User: What does the starting design look like, and how does it sit on its target, a YbjN domain-containing protein from a Chloroflexota bacterium?

Target: METEWTPALRDMMQAVADEIGAQLEDDGEGYFSIEYPFEDGRTQLVTAYADEDEEGNPWVMIYSTIGPAQGMNLMSLLERNFSIGYTHIAVDEGDALVCASMPLEELSAEDLGYVIDQVAGWADALESEFVGGDTN

Starting binder: QTIREIHEKAASLVGPNRTAAAVLVFAGLPRTIKEAEYRLEKAEPKLDEFTPLEKKAFEAFKAEVAELKKQ

Co-folded model of the target and the binder:
Amino acid sequence: METEWTPALRDMMQAVADEIGAQLEDDGEGYFSIEYPFEDGRTQLVTAYADEDEEGNPWVMIYSTIGPAQGMNLMSLLERNFSIGYTHIAVDEGDALVCASMPLEELSAEDLGYVIDQVAGWADALESEFVGGDTN
Amino acid sequence: QTIREIHEKAASLVGPNRTAAAVLVFAGLPRTIKEAEYRLEKAEPKLDEFTPLEKKAFEAFKAEVAELKKQ
Repeated sequence: METEWTPALRDMMQAVADEIGAQLEDDGEGYFSIEYPFEDGRTQLVTAYADEDEEGNPWVMIYSTIGPAQGMNLMSLLERNFSIGYTHIAVDEGDALVCASMPLEELSAEDLGYVIDQVAGWADALESEFVGGDTN
Repeated sequence: QTIREIHEKAASLVGPNRTAAAVLVFAGLPRTIKEAEYRLEKAEPKLDEFTPLEKKAFEAFKAEVAELKKQ
């Protein structure tokens, strides 16, 4: 959903994309994405959108899909939640996701880029482990 | 038409008995056109694992995503 903060998020996402040599995609409706590149040539799609809390404070949601939740060992995913710093695992609309949320007002592109890296890395690793090693 | 509508149409054609490769496309709802494109791209090397019905659904979904992107 678009908010008054969507342009600020676009600028920061563009800076991250420039830093890592990726292209920013404007996905519409306030969503932006980057295909995060790994050294072996594989990529992981990471998507972000801005929202506001009840007091109007802006925050950003950053997420990447692990895979379809159906058939996954969800208890094991929950146990992993304890150890995947800066991020969390959620299920939404039939997908298991790695997610992070950050306050937007004082967010630097450097900090955003670090969290995007963590989201991409965990989503990729968990996909390999939980969706079966033959899906990469 | 929306990404949800075209995805639900394709998933409905396939039904609940999906091959493992087809699950990667049809089980979860993509939230954006880019997510749909990304999943289609990741699944394309596995098309020989799809049933004929699943291949038909895949191609129909891919075409509708491409059409939606033009708008």

Advisor: All structures and binding effects here are computed, not measured. The 71-residue minibinder sits against an acidic site made mostly of strands. On its third helix, K34, E35 and Y38 pack around target L45, while R39 reaches target T65 and D95. A loop places L29 against target E93 and R31 beside target D92 and D95. The second helix covers target P68, and R4 on the first pairs with target E93.

User: What is the net effect of R31A on binding?

Advisor: A predicted loss. The binder's arginine packs on target Y63 and L97, hydrogen-bonds to the D92 backbone and forms salt bridges with D92 and D95. Alanine offers neither reach nor charge, which may explain why the variant finds no reliable placement.

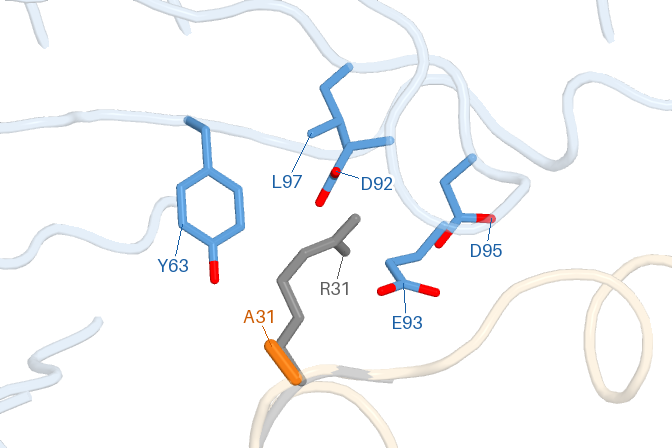
R31A near target Y63, D92 and D95, with the old side chain gray, the new one orange and target residues blue. The close-ups each come from a single predicted structure, whose polar contacts are dashed; some don't hold up in repeat predictions, and the text doesn't count them.

User: If the binder carried Y38F/E41D/K42F, would it bind more strongly?

Advisor: No, binding is expected to weaken. In the baseline, Y38 hydrogen-bonds to the target backbone at T43, Q44 and L45, E41 sits near the like-charged target E35, and K42 grazes target T43. The variant's position is uncertain, and no single substitution can be blamed.

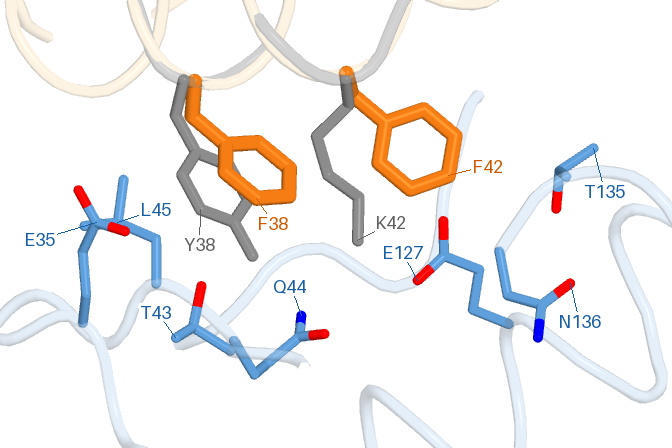
Y38F and K42F, laid onto the baseline pose, near target T43, Q44, L45 and E127.

User: Is E35Q/Y38F/R39Q better, worse or equivalent?

Advisor: A far worse binder, as modelled, with no convincing pose. Binder E35 normally hydrogen-bonds to target Y63, and R39 to target T65. Altering both while removing the Y38 hydroxyl and the salt bridge to target D95 may disturb too many polar contacts at once.

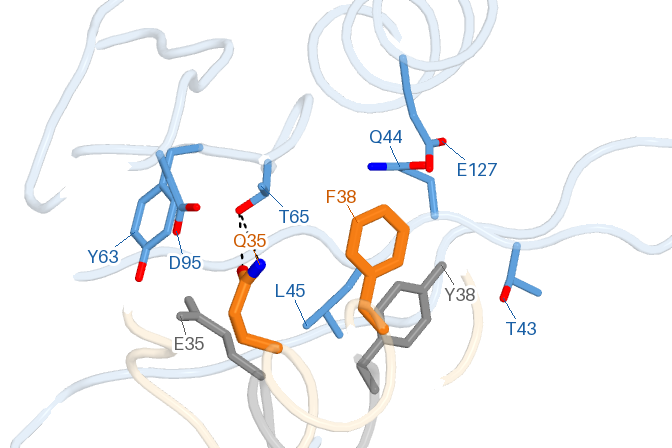
Y38F and E35Q near target T43, Q44, L45 and Y63.

User: Is K34R/R39N favourable or unfavourable?

Advisor: Neither; the prediction is neutral. R34 preserves the salt bridge with target E35 and still packs on target E25, D27 and L45. N39 gives up the links to target T65 and D95, so these seem dispensable, at least alongside R34.

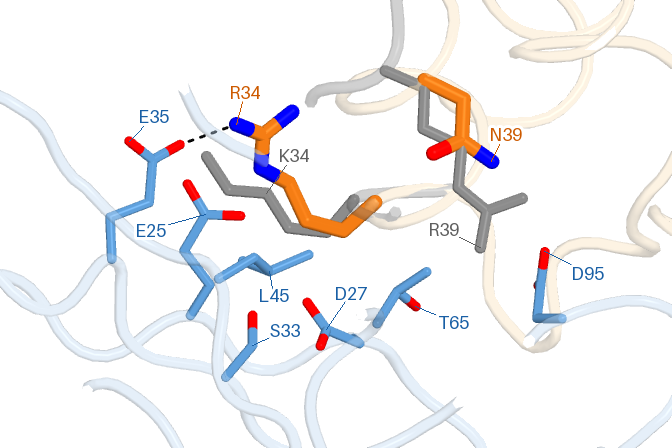
K34R and R39N near target E25, D27, E35, T65 and D95.

User: What does Y38F do alone?

Advisor: It has no net computed effect. The backbone hydrogen bonds disappear with the hydroxyl, but the ring still packs on target E35, Q44 and L45. Packing appears to matter more, and Y38F alone does not account for the earlier losses.

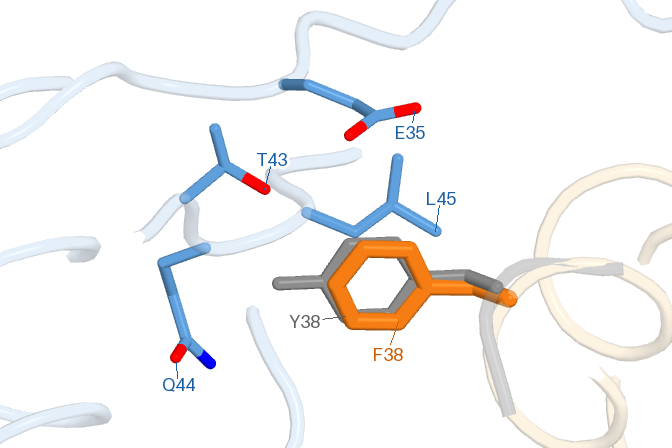
Y38F beside target E35, T43, Q44 and L45.

User: Would R31K/E35N strengthen binding?

Advisor: No, predicted binding stays about the same. K31 keeps target Y63 and the D92 salt bridge, but lets go of D95 and L97. N35 trades packing for hydrogen bonds to both target T47 and Y63. Binder T32 gains a hydrogen bond to target D27, while R39 loses its bond to target T65, so the changes may balance.

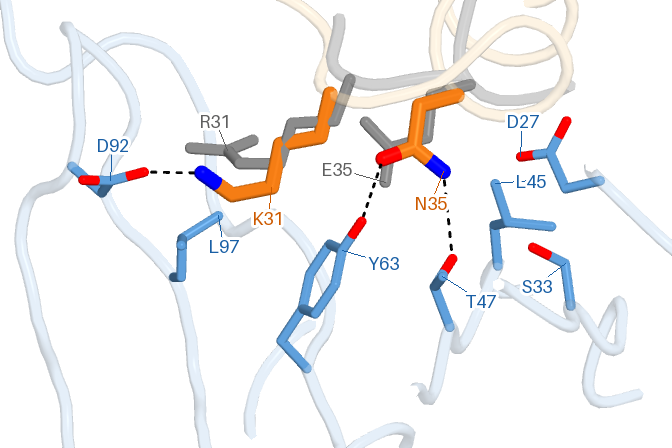
R31K and E35N near target T47, Y63, D92 and L97.

User: How does L29A compare with the baseline?

Advisor: It is a worse binder in the predictions. The backbone hydrogen bond to target E93 survives, but the leucine's packing against that residue goes, suggesting that its bulk is useful. Binder R4 now packs on E93, and R39 loses target T65.

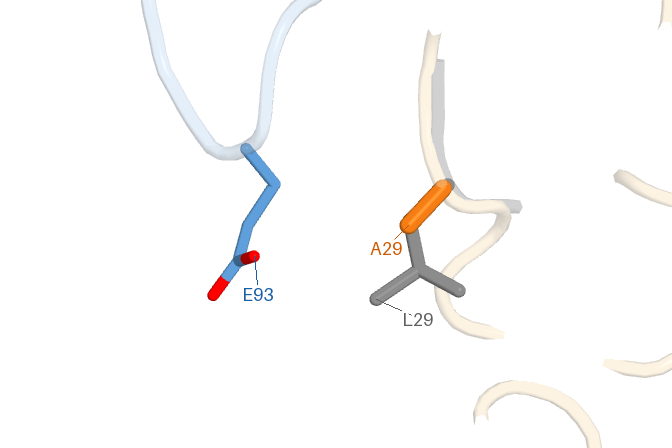
L29A beside target E93.

User: Would R31P/E35D/R39M be favourable?

Advisor: It is predicted to be strongly unfavourable, and no dependable pose emerges. Proline and methionine cannot make the arginines' salt bridges to target D92 and D95, and aspartate has less reach toward target Y63. Proline may also distort the loop, though these effects cannot be separated.

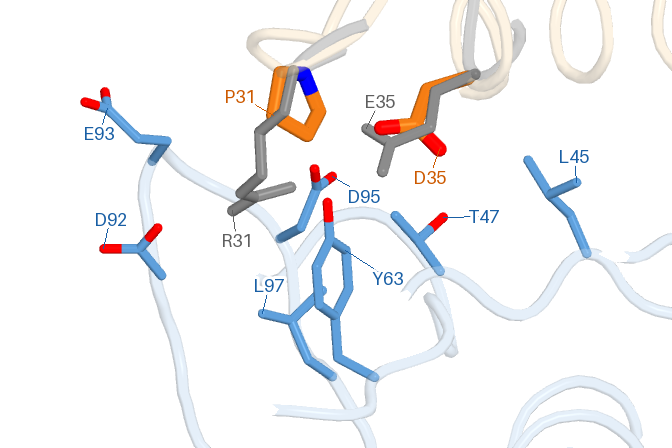
R31P and E35D, laid onto the baseline pose, near target L45, Y63, D92 and D95.

User: What is the net effect of R4Y?

Advisor: A loss in modelled binding. Tyrosine cannot replace the arginine's salt bridge with target E93, and the binder's placement becomes uncertain. That charge pair may help hold it in position.

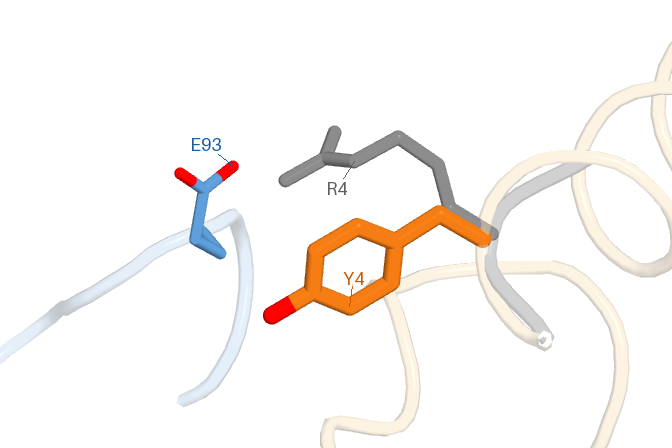
R4Y near target E93.

User: Would the binder hold more tightly with S12A?

Advisor: Yes, it is expected to, and S12A joins the baseline. Neither residue makes steady contact with the target, so contacts offer little explanation, although binder E41 is no longer close to target E35. Alanine favours helices and might steady the first one.

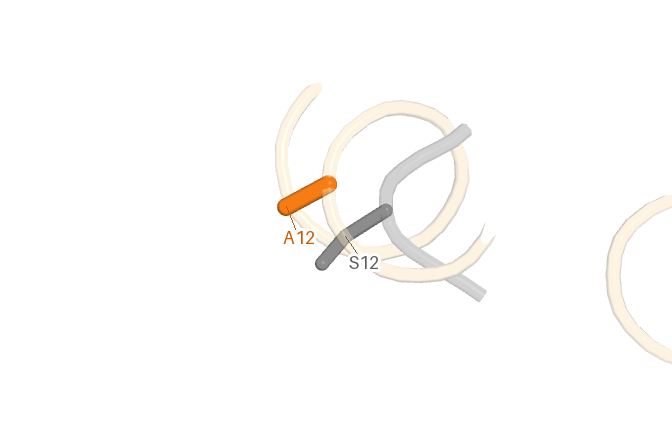
S12A, with no target residue close enough to be drawn.

User: Is V23Q/R31K better, worse or equivalent?

Advisor: A better binder by prediction, and both substitutions carry forward. V23 packs on target P68 and Q70, whereas Q23 hydrogen-bonds to Q70, and binder A27 picks up packing on P68. K31 again keeps only target Y63 and D92, and binder E41 returns near target E35. The new hydrogen bond plausibly helps, but neither substitution is tested alone.

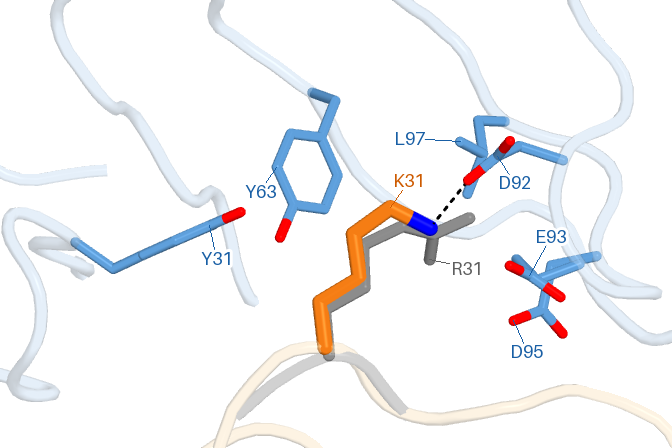
R31K near target Y63, D92, D95 and L97.

User: Is G28T/K31R/K42N favourable or unfavourable?

Advisor: Unfavourable, as computed. Where glycine only brushes the target, T28 packs on P68, G94 and D95 and hydrogen-bonds to D95. R31 recovers its wider contacts. However, N42 drops the salt bridge that K42 now makes with target E127, and binder R4 and L29 both lose target E93. Losing that attachment may outweigh the additions.

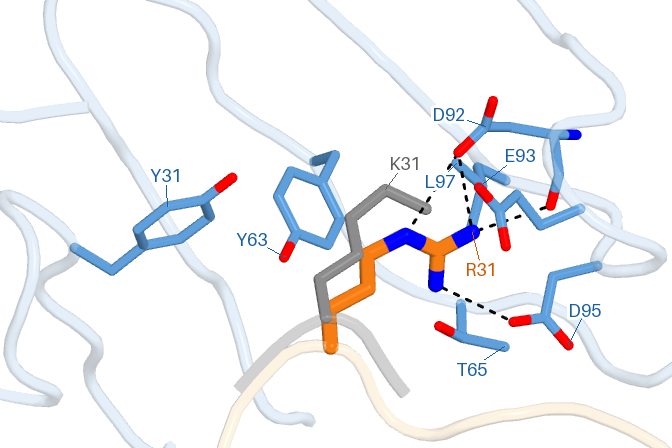
K31R near target Y63, D92, D95 and L97.

User: What does L24I/A27M/L29I do overall?

Advisor: It brings a large predicted loss. I24 loses target P68, while M27 packs on both P68 and Q70. I29 keeps the backbone bond to target E93 but, like alanine, loses the packing. Binder R39 also loses target T65. Isoleucine's branching may fit poorly, or methionine may crowd the site.

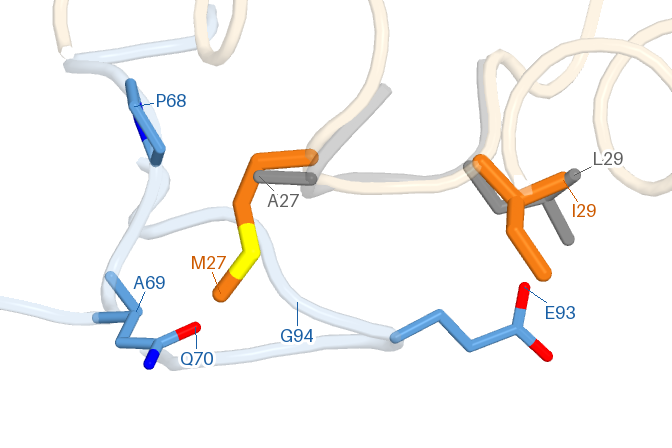
A27M and L29I near target P68, Q70, E93 and G94.

User: Would K34F make binding stronger?

Advisor: No, it is expected to weaken greatly. The ring packs on target E25, D27, S33 and L45, but the salt bridge to target E35 is gone. Binder R39 and K42 also lose their bonds to target T65 and E127. Since arginine is tolerated here, this acidic patch seems to need a positive charge.

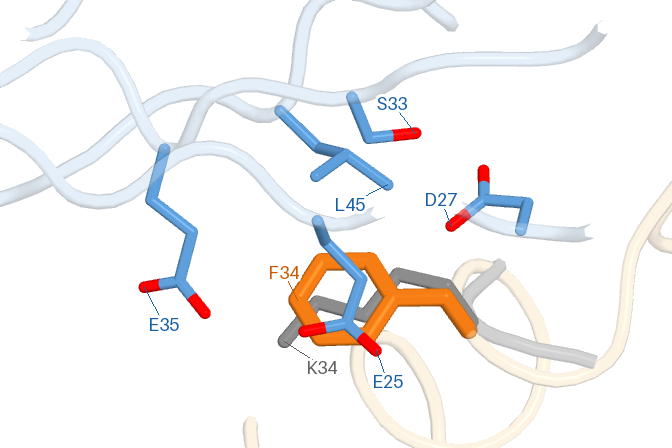
K34F among target E25, D27, S33, E35 and L45.

User: How does Q23N/E35P rate?

Advisor: Far worse in the model, with no trustworthy placement. Asparagine may be too short to reach target Q70. Proline cannot make binder E35's hydrogen bonds to target T47 and Y63, and may disrupt the third helix. Either could contribute.

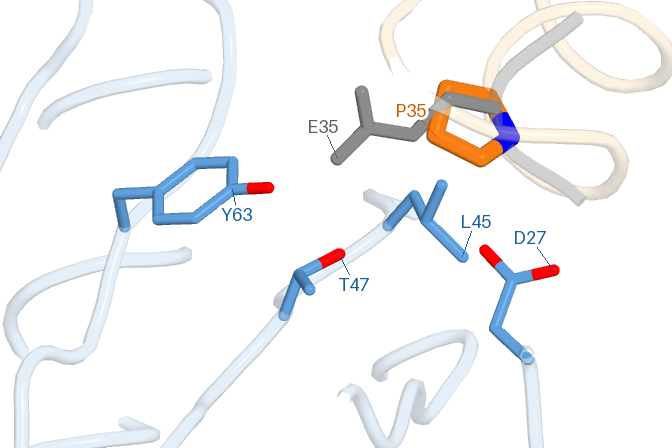
E35P near target L45, T47 and Y63.

User: Is I3L/E41R/K46L favourable or unfavourable?

Advisor: Favourable, according to the predictions, and all three are kept. R41 turns a like-charge encounter with target E35 into a salt bridge, although binder K42 loses target E127. Positions 3 and 46 make no steady target contact before or after. The charge reversal is a plausible cause, but it is not isolated.

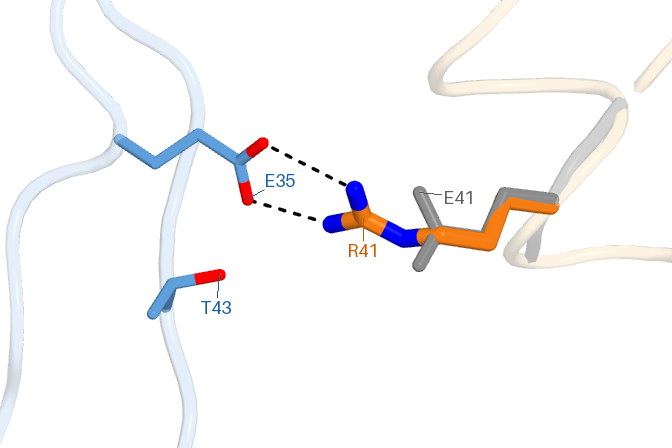
E41R near target E35 and T43.

User: Which design is best overall?

Advisor: The one carrying I3L/S12A/V23Q/R31K/E41R/K46L. Its predicted binding is far better than the starting design's, and its interface is modelled with confidence.

Final binder: QTLREIHEKAAALVGPNRTAAAQLVFAGLPKTIKEAEYRLRKAEPLLDEFTPLEKKAFEAFKAEVAELKKQ

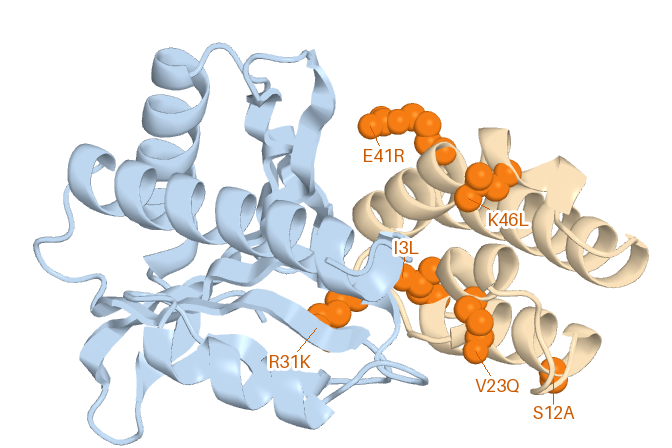
The final complex, with the target pale blue, the binder pale orange and side chains that differ from the start as orange spheres.

User: What does this target want from a binder?

Advisor: The predictions favour positive side chains facing its acidic residues: arginine at binder position 4 for target E93, lysine or arginine at 31 for target D92, and either at 34 for target E35. Arginine at 41 probably helps too.

Around those charges, they favour leucine at 29 against target E93, an aromatic ring at 38 over target L45, and a hydrogen-bonding side chain at 35 for target T47 and Y63. The best design also has L24 and A27 on target P68, Q23 reaching target Q70, and alanine at 12, away from the interface. The Y38 hydroxyl and R39's contacts look more negotiable.

They argue against removing the charge at 4, 31 or 34, shrinking L29, or adding contacts at the expense of those with target E93. Proline at 31 or 35 and isoleucine at 24 or 29 also look risky, though each appears only in combination with other substitutions.